A binder for this site on a bacterial predicted nucleotidyltransferase had two kinds of chemistry to satisfy. Aromatic side chains offered surface to bury, but beside them lay acids and lysines, which are costly to strip of water without a partner. All statements about binding below rest on computed structures and scores, not on experiments.

Target sequence: MFTETEIQALVNKIVQRIQPEKVIVFGSYAKGTATYKSDLDLFVIKDTYLPPSSRALEVRPLLSQLLLKVDVHVYTPEEVEVYIAEQYSFVYSVMKTGKVWYDKSKAAV

Starting minibinder, 80 residues: DRLLEELVRRVAREFGEEKFEDIKELAEAALRNRRDHSVRYMVKNFMEDYYGGSPEYDEEYLRRFERAMFALLREYRRRQ

This is the structural model for those sequences.
């Protein structure tokens, strides 16, 4: 299982690599029901021109050993705005139950 | 969409006819998503909203609903 320290370290590496708007943990780790079999589900909000199928490639070098147990979803802010309004959509579901681990607007360290 | 409503009604007969519209909305949203993992998350979240806290909600009930939803999506896509 990923510890909170390991999750935070991964989130920090993603932030340093691609400078996202937000990183959200969802699924079993966000709900506190994760087991040793659970994948870590990450929802990354990042303004990008890449097509959906290519977006995770930006972080793949950071996650090469971890990608077997980490599932990364990258959406643009515009896509989030469109899909959050659709009840029961994937984005709606993530925003309802996910936990924000990084928010650029609040990270003025 | 008559086909989608027919398929949704089959699911609603087993899982709650009063939920027909919500199951239909779930199905519509799921049809736009190509990743089975994402669809499972959507379905699990839906079940927790409508059946969470019930003594009858369990892993077997969730698996039956998941199977019914994936069967619905597969048949809809095949018949388009």
């Amino acid at each position: 299982m990923f510890t909170e320290t390991e999750i935070q370290a991964l989130v920090n590496k993603i932030v340093q690599r691609i400078q996202p708007e937000k990183v959200i943990v969802f699924g079993s780790y966000a709900k506190g029901t994760a087991t040793y079999k659970s994948d870590l589900d990450l929802f990354v909000i990042k303004d990008t021109y890449l097509p959906p199928s290519s977006r995770a490639l930006e972080v793949r070098p950071l996650l090469s050993q971890l990608l077997l147990k980490v599932d990364v979803h990258v959406y643009t802010p515009e896509e989030v705005e469109v899909y959050i309004a659709e009840q029961y959509s994937f984005v709606y579901s993530v925003m309802k139950t996910g936990k924000v681990w990084y928010d650029k607007s609040k990270a003025a360290v | 969409d008559r086909l989608l409503e027919e398929l949704v009604r089959r699911v609603a007969r087993e899982f709650g006819e009063e939920k027909f519209e919500d199951i239909k909305e779930l199905a519509e949203a799921a049809l736009r998503n190509r990743r089975d993992h994402s669809v499972r998350y959507m379905v699990k979240n839906f079940m927790e909203d409508y059946y969470g806290g019930s003594p009858e909600y369990d892993e077997e009930y969730l698996r039956r609903f998941e199977r019914a939803m994936f069967a619905l999506l597969r048949e809809y896509r095949r018949r388009q």

Each variant was made from the best design so far, called the template, and compared with it.

## Variant 1: R32Y

Arg32, in the binder's second helix, formed a salt bridge with target Glu86. With R32Y, the variant scored far below the template. It could not be placed reliably, but losing the charge pair was a plausible cause.

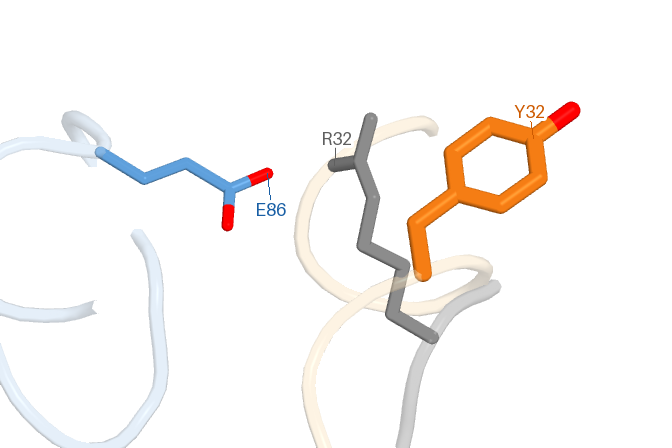
R32Y overlaid on the earlier pose near target Glu86, with the old side chain gray, the new one orange and the target blue. Only one of the repeated predictions is pictured each time, with dashes for its possible hydrogen bonds; the text goes by what most predictions agree on, which may be fewer bonds.

## Variant 2: D22Y and S38I

Binder Asp22, in helix 2, hydrogen-bonded to and lay against target Tyr88, while Ser38, in helix 3, touched target Phe90. The predicted effect of mutating both was negative. No dependable pose emerged, and either a lost hydrogen bond or added bulk could have been responsible.

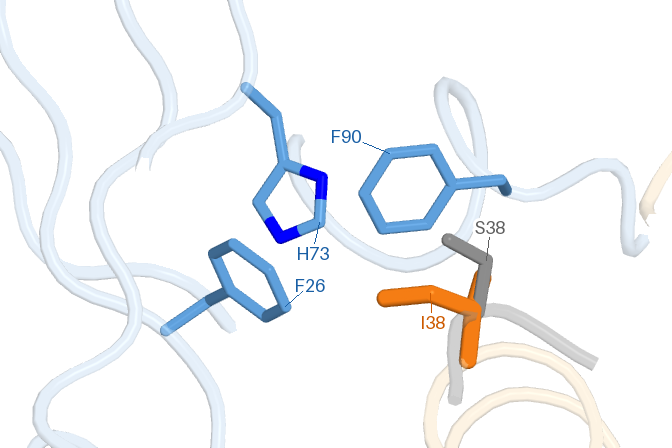
S38I with target Phe26, His73 and Phe90.

## Variant 3: H37Q and D49H

In helix 3, His37 hydrogen-bonded to target Asp41, and Asp49 paired with target Lys96. This variant ranked lower. Its placement was uncertain, though histidine would not be expected to replace an acid opposite lysine.

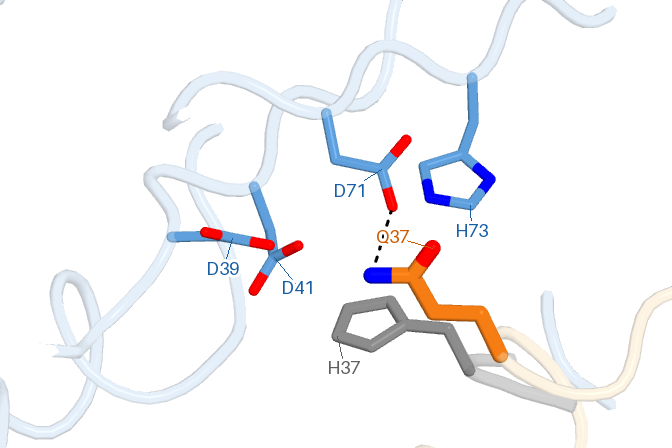
H37Q with target Asp39, Asp41, Asp71 and His73.

## Variant 4: E28K

E28K reversed the charge of a helix 2 residue that only grazed target Glu86. The variant scored about level with the template and was not kept. Lys28 found no lasting partner, suggesting a peripheral position.

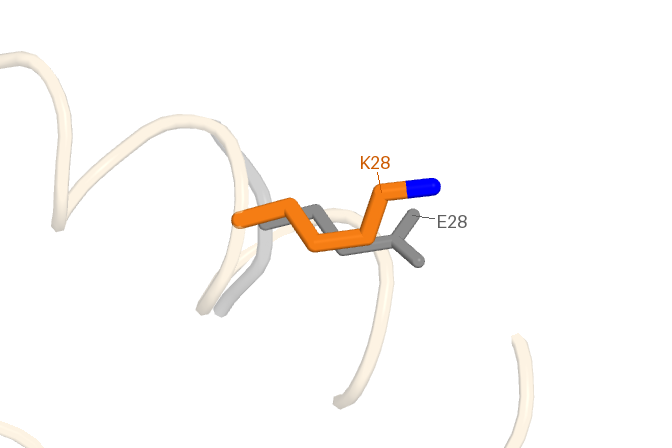
E28K, with no target residue near enough to draw.

## Variant 5: S38N and D49A

These mutations replaced binder Ser38, against target Phe90, and Asp49, the partner of target Lys96. The result was inferior by the score. No trustworthy complex was modelled, but alanine cannot form a salt bridge, which may have contributed.

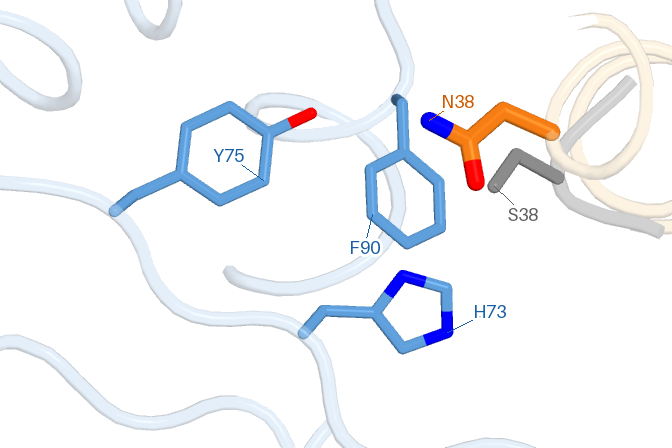
S38N overlaid on the earlier pose, with target His73, Tyr75 and Phe90.

## Variant 6: H37R and Y41F

Binder His37 hydrogen-bonded to target Asp41. A turn along helix 3, Tyr41 sat among target Phe26, Gly27, Phe90, Ser93 and Val94, hydrogen-bonding to Thr97 and the Ser93 backbone. The variant scored far above the template and replaced it.

Arg37 formed salt bridges with target Asp39, Asp41 and Asp71, a cluster suited to its broad, positive guanidinium group. Phe41 kept the ring's packing without the hydrogen bonds, suggesting that the hydroxyl was dispensable. The gain came despite binder Lys44 approaching the like-charged target Lys31, and neither mutation could be credited alone.

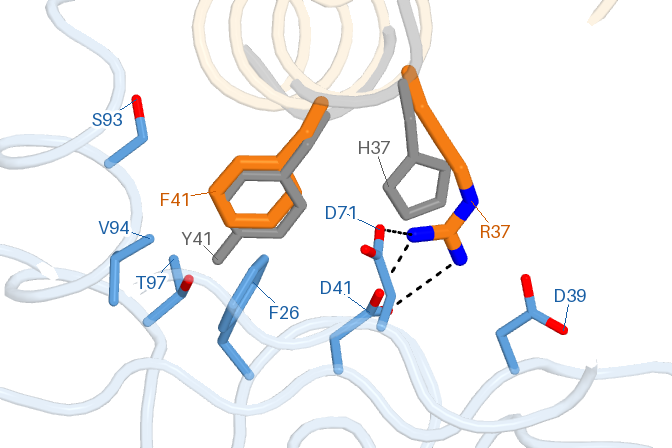
Y41F and H37R with target Phe26, Asp39, Asp41, Asp71, Ser93, Val94 and Thr97.

## Variant 7: R37H and D49V

Binder Arg37 engaged the target's aspartate cluster, and Asp49 paired with target Lys96. Mutating them had a strongly negative predicted effect. The pose was unresolved, but removing charge pairs at separate points along helix 3 was the likely cost.

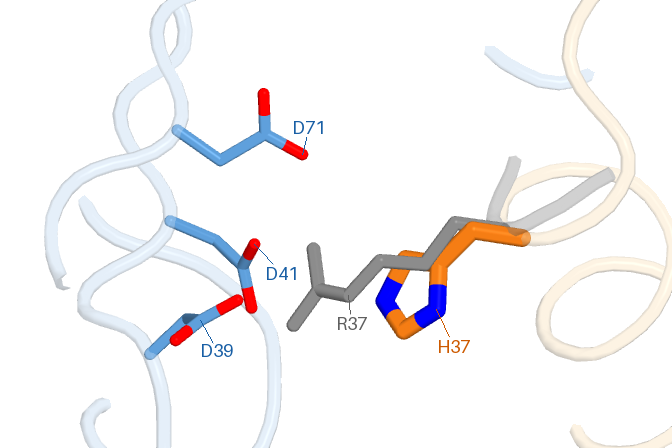
R37H overlaid on the earlier pose, with target Asp39, Asp41 and Asp71.

## Variant 8: D22W and M42W

Tryptophan replaced both binder Asp22, next to target Tyr88, and Met42, a helix 3 residue resting on target Ser89 and Phe90. The variant ranked far lower. Without a credible pose, crowding by the large rings remained only a possibility.

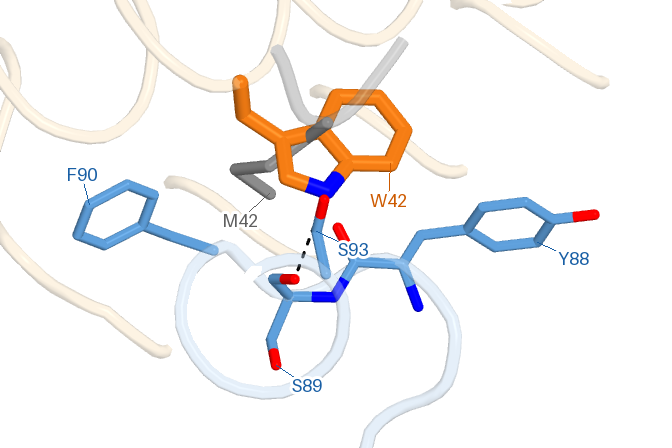
M42W with target Tyr88, Ser89, Phe90 and Ser93.

## Variant 9: L26N and F41N

Leu26, in helix 2, leaned on target Tyr88, and binder Phe41 occupied the patch around target Phe26 and Val94. With asparagine at both, the design scored far below the template. It had no reliable placement, perhaps because small polar amides cover nonpolar surface poorly.

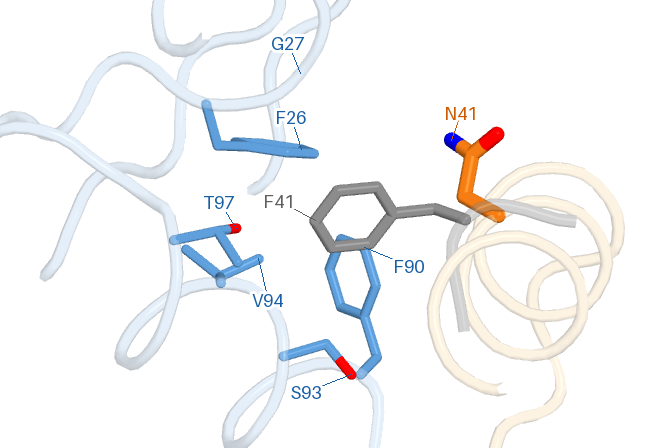
F41N overlaid on the earlier pose, with target Phe26, Gly27, Phe90, Ser93, Val94 and Thr97.

## Variant 10: E28K and S38K

Binder Glu28 skimmed target Glu86, while Ser38 touched target Phe90. The double lysine variant ranked higher and became the template.

Lys38 lay along target His73 and Phe90 and hydrogen-bonded to Tyr75, whereas Lys28 remained marginal. Elsewhere, binder Arg32 gained packing against target Glu86, and binder Arg35 lost its hydrogen bond to target His73. Since E28K alone had changed little on an earlier template, the long chain and polar tip of Lys38 were the likelier cause.

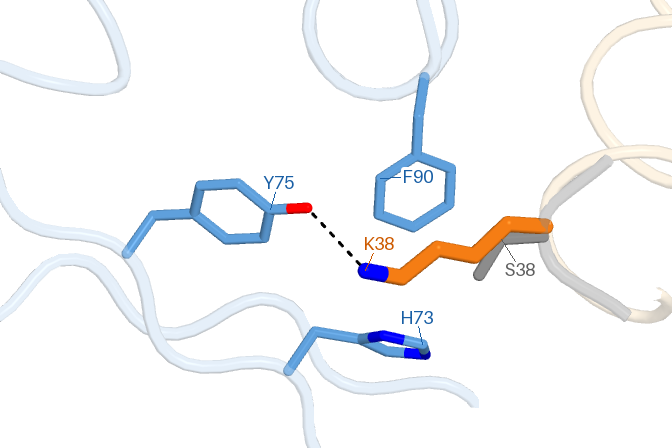
S38K with target His73, Tyr75 and Phe90.

## Variant 11: M42V and D49A

Binder Met42 covered target Ser89 and Phe90, and Asp49 bridged to target Lys96. Shortening both gave a design far inferior by the score. Val42 reached only Phe90, and Ala49 had no stable contact. Target Tyr88 gained packing from binder Ala29 but lost it from Asp22. Reduced coverage and the missing salt bridge could both have mattered.

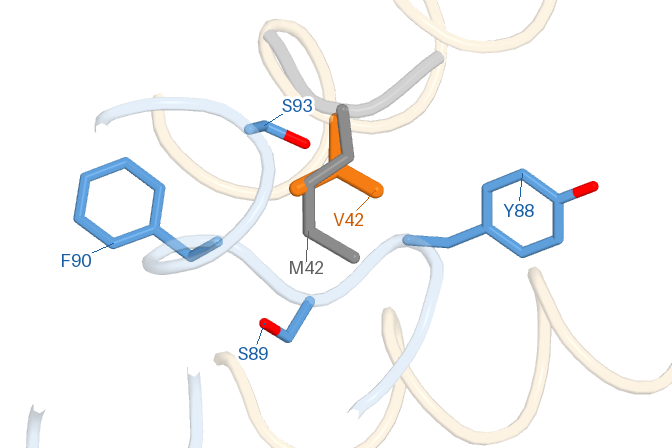
M42V with target Tyr88, Ser89, Phe90 and Ser93.

## Variant 12: K38W and M42Y

Binder Lys38 contacted target His73, Tyr75 and Phe90, and Met42 met target Ser89 and Phe90. The predicted effect of the aromatic replacements was sharply negative. No convincing pose was found; two rigid rings may have been too much around Phe90.

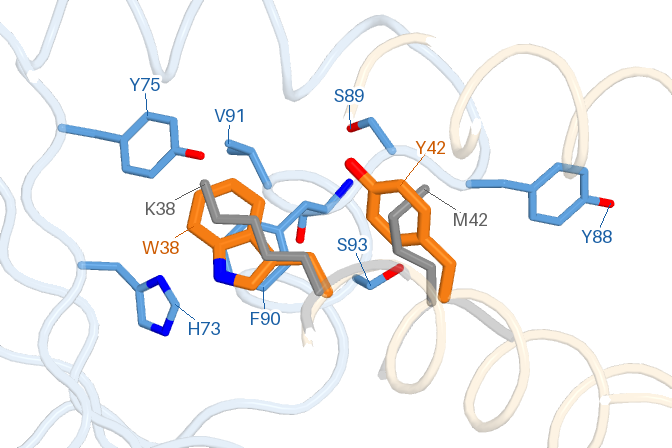
K38W and M42Y overlaid on the earlier pose, with target residues including His73, Tyr75, Ser89 and Phe90.

## Variant 13: N33E and D49E

Asn33, in a binder loop, brushed target Phe90, and Asp49 paired with target Lys96. This variant was superior by the score, and both mutations were carried forward. Glu33 stayed peripheral, Glu49 kept the salt bridge, and binder Asn45 gained a hydrogen bond to target Lys31. These modest changes did not clearly explain the gain.

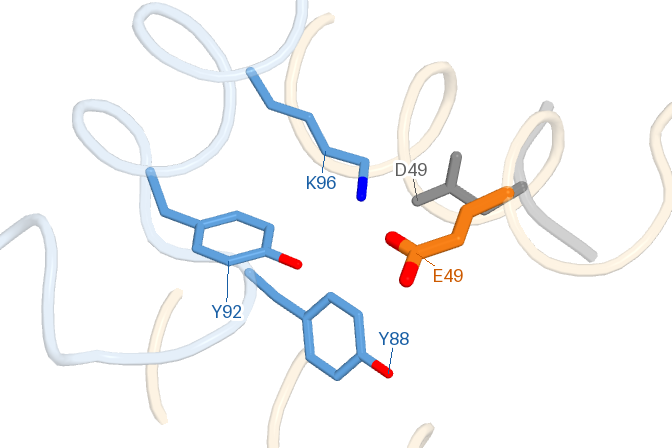
D49E with target Tyr88, Tyr92 and Lys96.

## Variant 14: D22E and E49D

Binder Asp22, hydrogen-bonded to target Tyr88, was lengthened, and Glu49, opposite target Lys96, was shortened. The ranking was essentially unchanged, so the template stayed. Glu22 scarcely reached Tyr88, while Asp49 retained the salt bridge. Binder Ala29 and Asn45 lost contacts with target Ser89 and Lys31, respectively. Either acid apparently served at position 49.

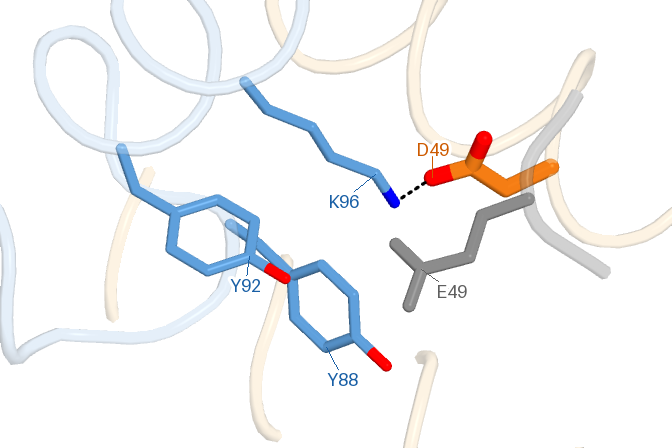
E49D with target Tyr88, Tyr92 and Lys96.

## Variant 15: F41S

In this template, binder Phe41 nestled against target Phe26, Phe90, Ser93 and Val94. F41S ranked far lower. Ser41 touched only Phe90, and binder Arg37 lost its salt bridge to target Asp41. This single mutation suggested that the ring both filled the patch and steadied its neighbor.

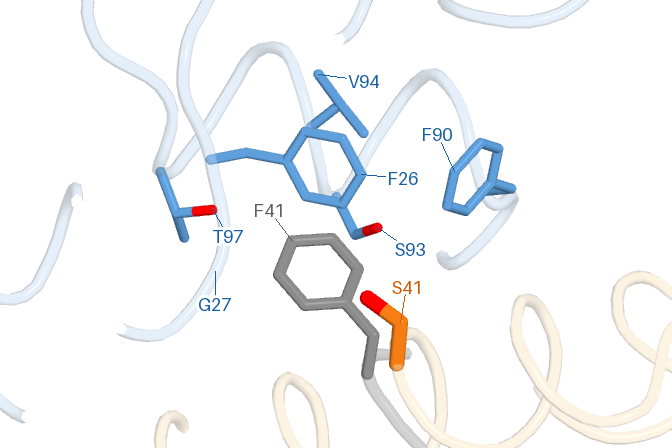
F41S with target Phe26, Gly27, Phe90, Ser93, Val94 and Thr97.

## Variant 16: F41L and E49Y

Binder Phe41, on that same patch, was mutated along with Glu49, the partner of target Lys96. The variant scored far below the template. Leu41 no longer reached target Val94, and Tyr49 lay against Lys96 without pairing charges. Binder Ala29 and Asn45 again lost their contacts with target Ser89 and Lys31. Leucine may have underfilled the patch, but its effect was inseparable from the lost salt bridge.

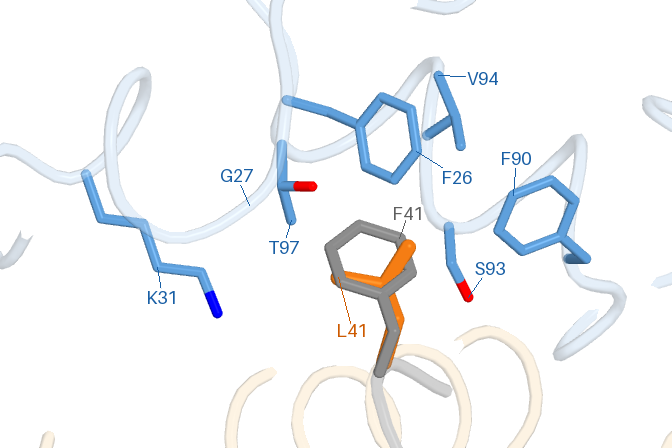
F41L with target residues including Phe26, Phe90, Ser93 and Val94.

## Variant 17: D22E

Binder Asp22, which touched and hydrogen-bonded to target Tyr88, was now mutated alone. The predicted effect was roughly neutral, and the template was retained. Glu22 made only glancing contact, and binder Ala29 left target Ser89, implying that these interactions contributed little.

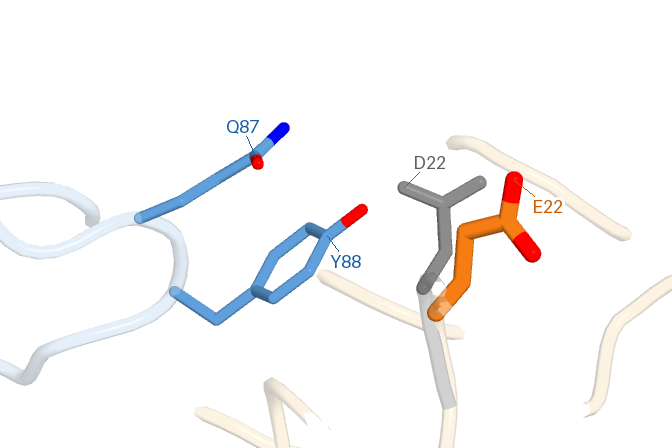
D22E with target Gln87 and Tyr88.

## Variant 18: Y50V

Tyr50, in helix 3, pressed against target Tyr88 and hydrogen-bonded to it. The predicted effect of Y50V was positive, making it the template. Val50 still touched Tyr88, binder Arg32 gained packing against target Tyr83, and binder Asn45 lost its bond to target Lys31. A compact side chain may have let the helices settle differently.

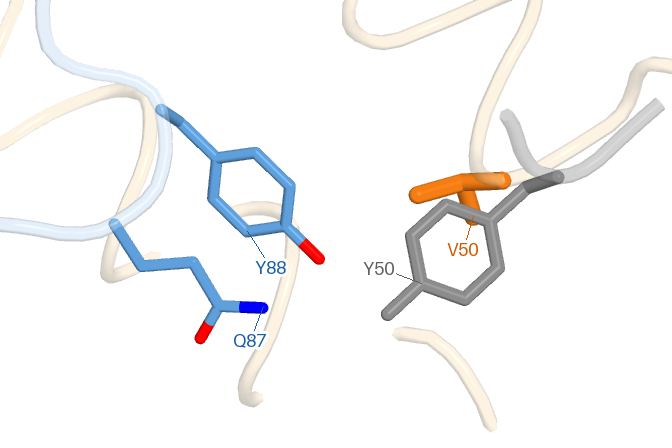
Y50V with target Gln87 and Tyr88.

## Variant 19: K38Q and N45H

Binder Lys38 spanned target His73 and Phe90 and bonded to Tyr75, while Asn45, also in helix 3, touched target Ser93. The variant ranked lower. Gln38 kept the packing but hydrogen-bonded to His73 instead, and His45 contacted target Tyr92, Ser93, Lys96 and Thr97. Losing the charge or the Tyr75 bond may have outweighed this broader contact, or histidine may have fitted poorly.

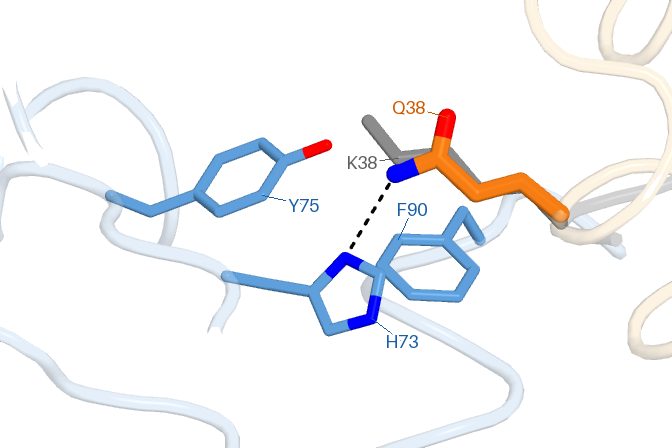
K38Q with target His73, Tyr75 and Phe90.

## What the predictions favor

Variant 18 was the best overall and scored far above the start, with a confidently modelled interface. It carried E28K, N33E, H37R, S38K, Y41F, D49E and Y50V.

Final sequence: DRLLEELVRRVAREFGEEKFEDIKELAKAALRERRDRKVRFMVKNFMEEVYGGSPEYDEEYLRRFERAMFALLREYRRRQ

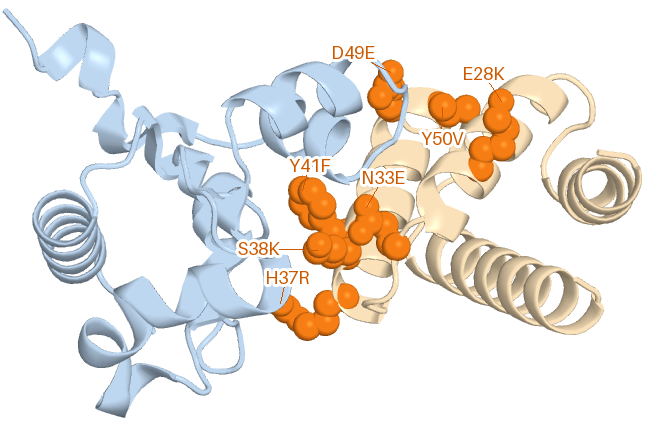
The final complex, with the target pale blue, the binder pale orange and side chains that differ from the start as orange spheres.

The predictions favored an interface built on binder helix 3: phenylalanine at 41 on the nonpolar patch, with flexible methionine at 42 and lysine at 38 around target Phe90. Complementary charges flanked this center, with arginine at 37 facing the target's aspartates, an acid at 49 facing target Lys96, and arginine at 32 facing target Glu86. Target Tyr88 was covered by binder Leu26, Phe46 and a compact Val50, and either acid was tolerated at 22.

The predictions disfavored a small polar residue at 41 and tyrosine in place of Arg32. On the less direct evidence of paired mutations, they also argued against removing the charges at 37 and 49, shortening Met42, or placing bulky aromatics at 22, 38 and 42.